Engineer: A glutamine sits where a loop runs into a helix on our target, an SCP2 domain-containing protein from Chloroflexota. How does the starting nanobody meet that site?

Target: MAVFKDSQQFYDTVGELMQRAKTDPAIGPKIAKSGVIIQFKYTDPEAMTTVNAKAKPTQPGAFVDVVNGPTDLKPDIQMTMQADVAHQFWQGKLNLVEALAKKKIILKGNQLKVLGLLPAVEPLYKKYPELLKEKGMENLISN

Starting nanobody: QVQLQESGGGLVQPGGSLRLSCAASGTTFSGHLTGWYRQAPGKERELVASILSPDDIGYAESVEGRFTISRDNVKNTLYLQMNSLKPEDTAMYYCRDLTSESWGQGTQVTVSS

Computed backbone of the complex, before any changes:
């Protein structure tokens, strides 16, 4: 059974996590130093999130821009996965290296940039379940 | 159980080439994310090249265009061809199977005139 009802629920959860990271001083500056555009393409449901660390951010207080939904931005790195895989990842229940090896995540572009960002996004593993609880979706936390 | 054994390091002049090899036992590289790290004295160990498949290869900016990672899944061996070597490439080079979280013991590369 798919975790998410529709794309809007995905954006309200995983997508919102990314929006929060862009202004988080413990996370955002480290993502900004990557200097790349990373695009996440999701299926089941269909969704897309694009993190732009290449250009100067356009909002006050943001360290990077985050776009949920379609965009004209051309990514340096594209990652494709089922939405359920992203759900497992942000709970800290899925290792990126394992996901790449098992083709649960398909990565196009420079793998080293993504692997190098893992320590920077580690605080999100705790923040994602907290976000789910805030939204009354703690029933999704188990898996 | 898992053993990764590097070879091919040595002393080379700037502009020279070396080819590193890493033979694995107790694991198989096929389907794994594998790579080469290096550590210069007083520096943190850094990933310089990784390979999951012939179509899924990544390089650090400092070595792109000069280093080539490859893997022979029949021989269960990972390679790093290092061309146009510079003094800043001097380091201990380590093979890693990132999927099994295994490390080799390292092979020294020294680039000096």
């Amino acid at each position: 059974m798919a975790v998410f009802k529709d794309s809007q629920q995905f954006y309200d959860t995983v997508g919102e996590l990314m929006q929060r990271a862009k202004t988080d001083p413990a996370i955002g500056p480290k993502i900004a130093k990557s200097g790349v555009i990373i695009q996440f393409k999701y299926t089941d449901p269909e969704a897309m999130t694009t993190v732009n660390a290449k250009a100067k951010p356009t909002q006050p207080g943001a360290f990077v821009d985050v776009v949920n939904g379609p965009t004209d931005l051309k990514p340096d790195i594209q990652m494709t996965m089922q939405a359920d895989v992203a759900h497992q990842f942000w709970q800290g229940k899925l290792n990126l290296v394992e996901a790449l090896a098992k083709k649960k995540i398909i990565l196009k572009g420079n793998q080293l940039k993504v692997l190098g960002l893992l320590p920077a996004v580690e605080p999100l593993y705790k923040k994602y379940p907290e976000l789910l609880k805030e939204k009354g979706m703690e029933n999704l936390i188990s898996n | 159980q898992v053993q990764l054994q590097e070879s091919g390091g040595g002393l080379v002049q700037p502009g020279g080439s070396l080819r590193l090899s890493c033979a694995a036992s107790g694991t198989t590289f096929s389907g794994h994310l594998t790579g080469w790290y290096r550590q210069a004295p007083g520096k943190e160990r850094e990933l310089v090249a990784s390979i999951l498949s012939p179509d899924d290869i990544g390089y650090a900016e400092s070595v792109e265009g000069r280093f080539t990672i490859s893997r022979d899944n029949v021989k269960n061996t990972l390679y790093l061809q290092m061309n146009s070597l510079k003094p800043e490439d001097t380091a201990m080079y380590y093979c890693r199977d990132l999927t099994s979280e295994s490390w080799g013991q390292g092979t020294q590369v020294t680039v000096s005139s």

Analyst: Numbering each chain sequentially, that glutamine is Gln111. The backbones of binder Asp56 and Tyr59 hydrogen-bond to target Gln111 and Asn110. Binder leucines rest on target Val97, Leu100, Leu112 and Leu115, and framework Glu61 pairs with target Lys113. All structures and binding effects here come from calculation, not experiment.

Engineer: The first design combines L52Y and D56Y in CDR2, where Leu52 rests on target Leu100 and Asp56 bonds to Gln111. What happens?

Analyst: Predicted binding is much weaker, and no reliable pose emerges. The aromatic rings may crowd the site, though neither mutation can be blamed alone. The starting design remains the reference.

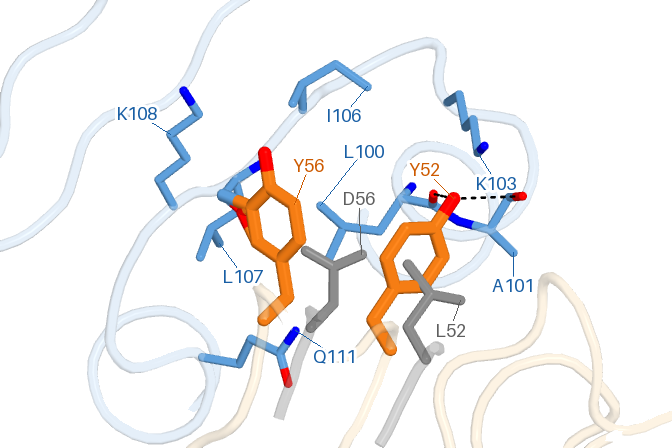
D56Y and L52Y near target Leu100, Leu107 and Gln111, with old side chains gray, new ones orange and target residues blue. Here and below, any dashes link polar atoms that lie close in one sampled model; only those that persist from model to model count as bonds in the text.

Engineer: What about Y59F with L98Q? Tyr59 in CDR2 bonds to target Asn110, and Leu98 in CDR3 lies against target Val97.

Analyst: The pair is predicted to destabilize the complex greatly, leaving its geometry uncertain. Phenylalanine keeps the backbone that made the bond, so a polar glutamine facing valine is the likelier, though unproven, cause.

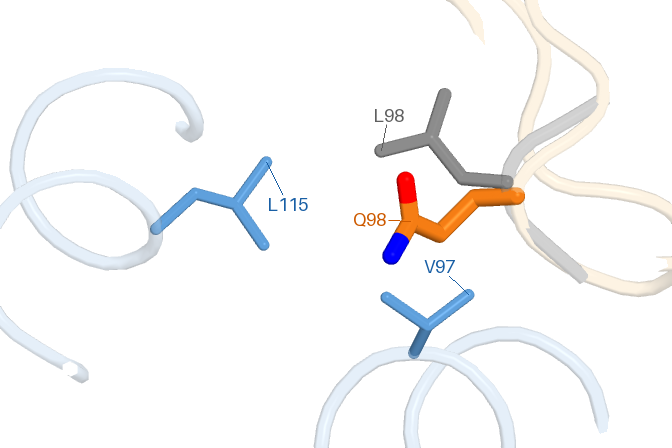
L98Q near target Val97 and Leu115, overlaid on the reference pose.

Engineer: And L52F with L98K, replacing the leucines on target Leu100 and Val97?

Analyst: Another large predicted loss, with no dependable binding mode. A ring may fit poorly at 52, or a charge may be unwelcome beside valine.

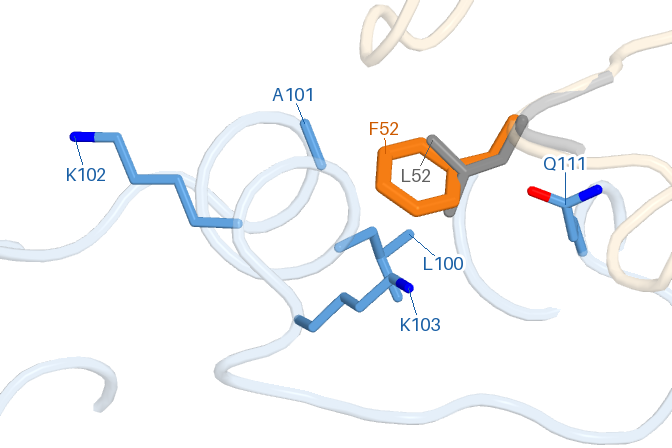
L52F near target Leu100, Ala101 and Lys103, superimposed on the reference pose.

Engineer: Next is L52I with G58I. Leu52 contacts target Leu100, while Gly58, also in CDR2, grazes Asn110, Gln111 and Leu112.

Analyst: Predicted affinity decreases sharply, and the nanobody has no clear placement. Isoleucine branches next to the backbone, which could alter packing at 52 or demand room that glycine never needed.

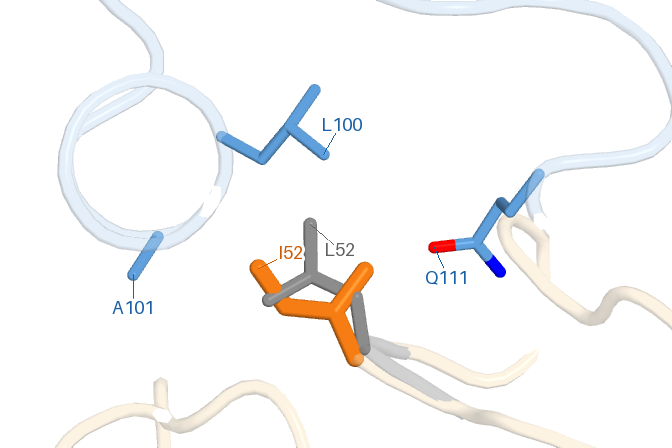
L52I near target Leu100, Ala101 and Gln111, laid over the reference pose.

Engineer: How do S53E and T99L fare? Ser53 in CDR2 has no lasting contact, and Thr99 in CDR3 only brushes target Val97 and Ala101.

Analyst: Together they are predicted to improve binding, and this becomes the reference. Glu53 forms a salt bridge with target Lys103, Leu99 packs against target Val97 and Glu98, and binder Glu61 now also packs against Lys113. Both charge pairing and added nonpolar contact plausibly help, but their shares are unknown.

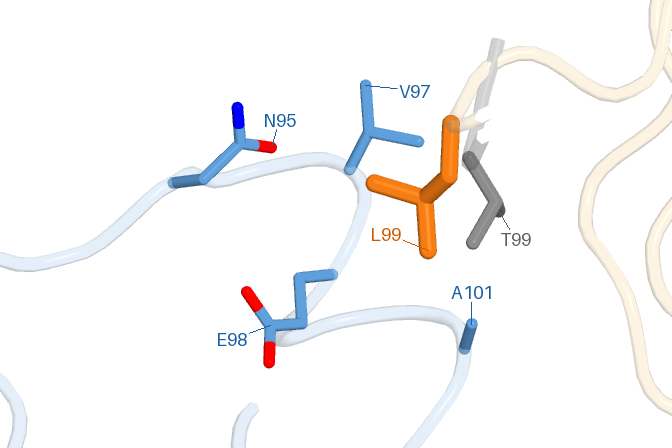
T99L beside target Val97, Glu98 and Ala101.

Engineer: Then L99F changes the leucine lying on target Val97 and Glu98.

Analyst: It is predicted to impair binding severely, with no trustworthy pose. Phenylalanine is also hydrophobic, so its larger, rigid ring may be the problem.

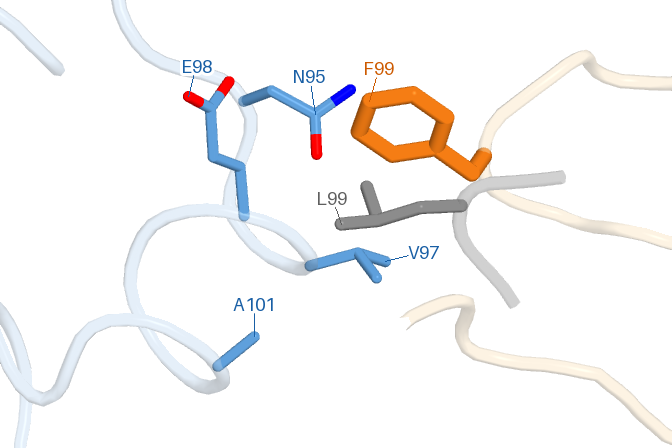
L99F beside target Asn95, Val97 and Glu98.

Engineer: What of G31I with G58L? Gly31 in CDR1 skims target Ala101, and Gly58 skims Asn110 through Leu112.

Analyst: Predicted binding is far weaker, and the arrangement is unresolved. Either glycine may provide clearance or a backbone shape that bulky residues cannot.

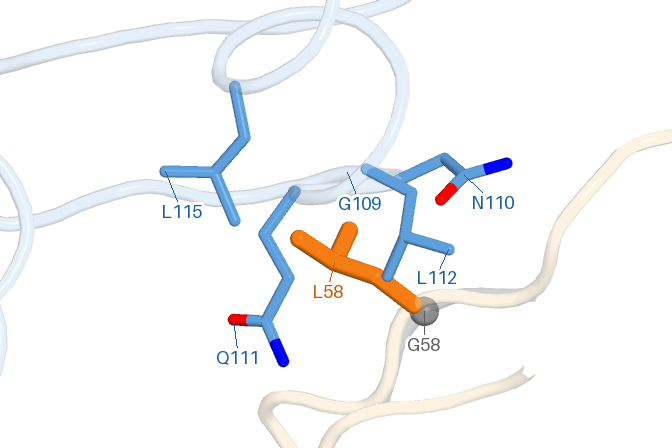
G58L near target Asn110, Gln111 and Leu112, overlaid on the reference pose.

Engineer: And L99D, again at the contact with target Val97 and Glu98?

Analyst: That brings a large predicted loss and no settled pose. Aspartate offers little nonpolar surface to the valine and could repel the glutamate. Leu99 stays.

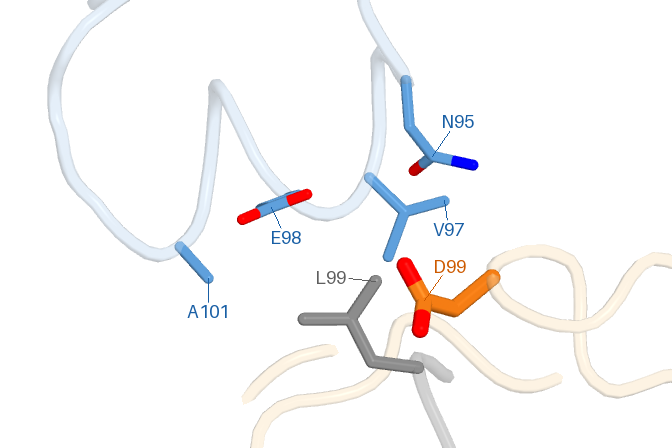
L99D beside target Val97, Glu98 and Ala101.

Engineer: D56N swaps an acid for an amide where the binder's backbone bonds to target Gln111. What follows?

Analyst: Predicted affinity increases, making this the reference. Asn56 keeps that bond and adds one to the backbone of target Leu107. Binder Gly58 gains a backbone bond to Gln111, while Glu61 loses its extra packing on Lys113. Unlike aspartate, asparagine's side chain can donate a hydrogen bond to a backbone carbonyl, which likely explains the gain.

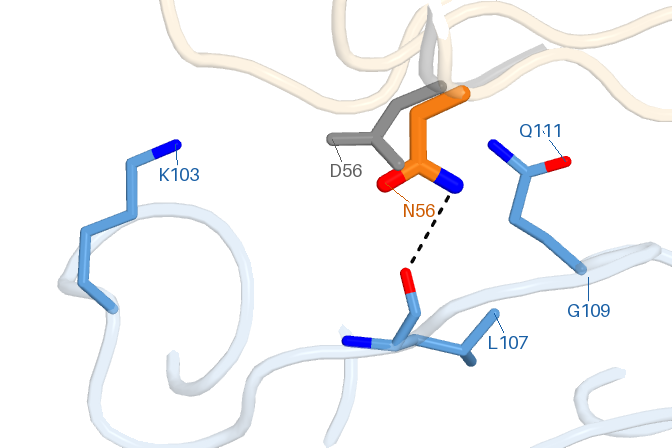
D56N among target Leu107, Gly109 and Gln111.

Engineer: Now G58S with L98T, where Gly58 bonds to target Gln111 and Leu98 covers target Val97?

Analyst: They are predicted to destabilize the complex substantially, and no pose is convincing. Serine may disturb the close backbone approach, or threonine may cover the valine poorly.

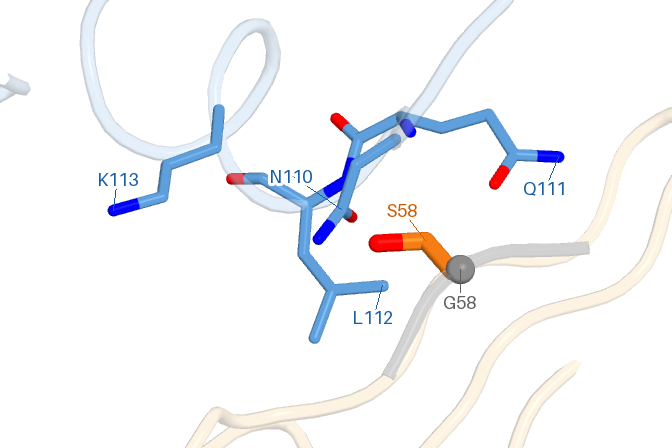
G58S near target Asn110, Gln111 and Leu112, superimposed on the reference pose.

Engineer: What does G58T do alone to the glycine bonded to target Gln111?

Analyst: Predicted affinity falls steeply, again without a reliable pose. This isolates position 58, and every design replacing its glycine fares badly, suggesting little room for a side chain.

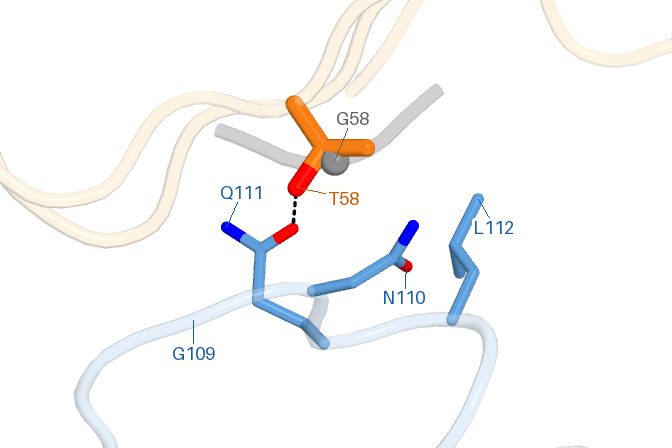
G58T beside target Gly109, Asn110, Gln111 and Leu112.

Engineer: How about G31E, at the light contact with target Ala101?

Analyst: Predicted binding is weaker. Glu31 still only grazes Ala101, and binder Gly58 loses its bond to Gln111. The glutamate finds no partner and may shift the loops indirectly.

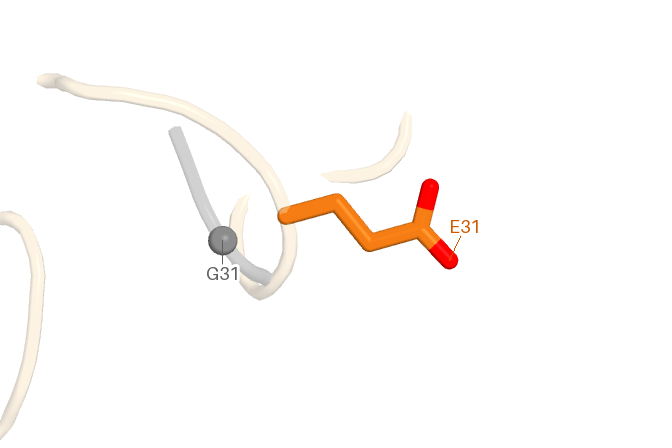
G31E, with no target residue close enough to be drawn.

Engineer: And G31T, at that same glycine by target Ala101?

Analyst: The predicted loss is large, although Thr31 keeps the same faint touch. Contacts don't explain it; perhaps CDR1 needs glycine's backbone freedom.

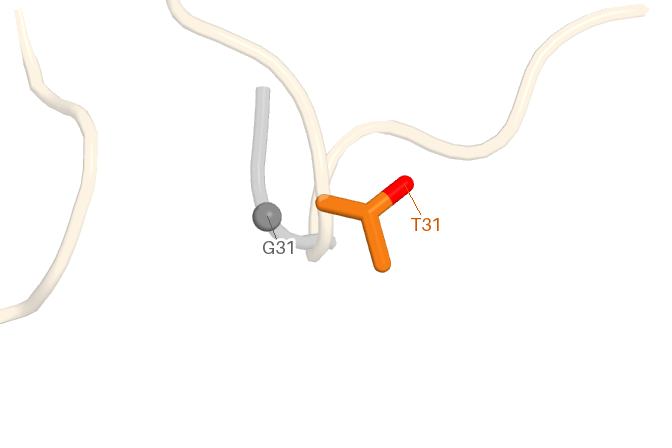
G31T, with no target residue near enough to show.

Engineer: What about G31L with N56D? Gly31 brushes target Ala101, and Asn56 bonds to target Leu107 and Gln111.

Analyst: These are predicted to impair binding greatly, leaving the pose in doubt. Both may contribute, since the design removes the amide donor and replaces a glycine that seems intolerant of change.

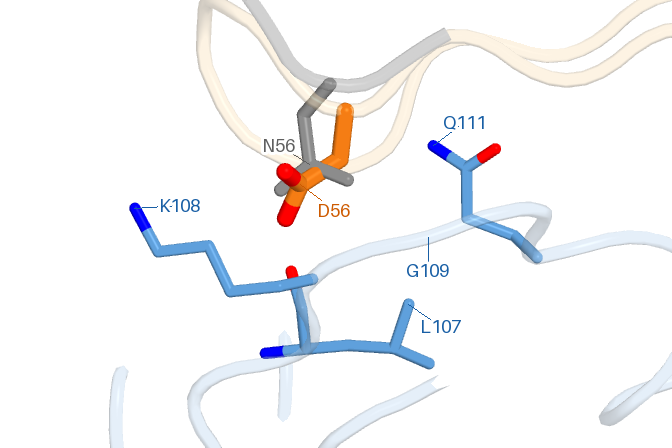
N56D near target Leu107, Gly109 and Gln111, laid over the reference pose.

Engineer: And S30A with I57T? Ser30 in CDR1 makes no consistent contact, while Ile57 in CDR2 lightly touches target Gly109 and Gln111.

Analyst: The pair gives a predicted gain and is kept. Ala30 still has no regular partner, and Thr57 only skims target Gly109, Asn110 and Gln111. Those contacts explain little. Threonine may suit a partly exposed position, but neither mutation is isolated.

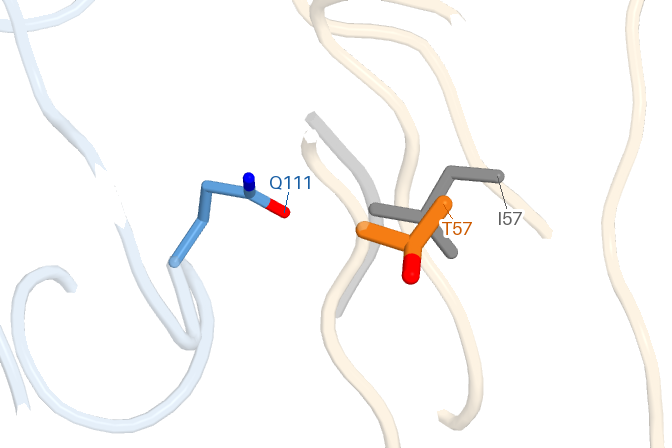
I57T beside target Gln111.

Engineer: Which design is best overall?

Analyst: That one, carrying S30A, S53E, D56N, I57T and T99L. Its predicted binding is much stronger than the starting design's, and its interface is modelled with confidence.

Final nanobody: QVQLQESGGGLVQPGGSLRLSCAASGTTFAGHLTGWYRQAPGKERELVASILEPDNTGYAESVEGRFTISRDNVKNTLYLQMNSLKPEDTAMYYCRDLLSESWGQGTQVTVSS

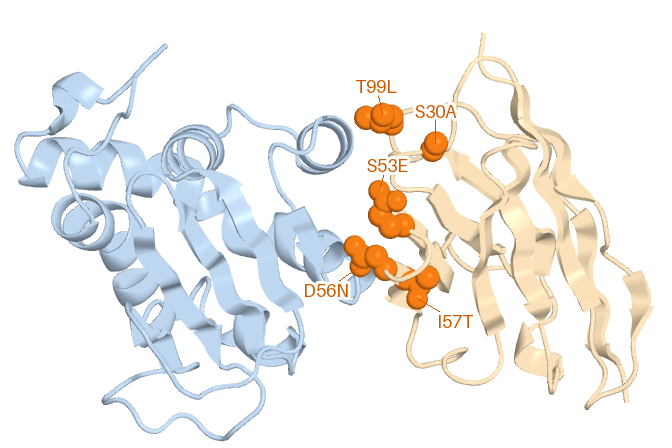
The final complex, with the target pale blue, the binder pale orange and side chains that differ from the start as orange spheres.

Engineer: So what does this target want from a binder?

Analyst: The predictions favor a close CDR2 fit around target Gln111. In the final design, binder Ser50, Asn56 and Gly58 hydrogen-bond to it, Asn56 also reaches the backbones of target Leu107 and Gly109, and the Tyr59 backbone holds target Asn110. Position 56 does better with an amide than an acid, and 58 with glycine.

Around that, they favor aliphatic packing: binder Leu33, Leu98 and Leu99 on target Val97, Leu52 on target Leu100, and Leu47 on target Leu112. Binder Glu53 and Glu61 supply acids for target Lys103 and Lys113. The evidence for leucine at 52 and 98 comes only from paired mutations, and positions 33, 47, 50 and 61 are never varied.

They disfavor replacing binder Gly31 or Gly58, putting an aromatic ring or an acid at 99 and, more tentatively, placing rings at 52 or polar residues at 98.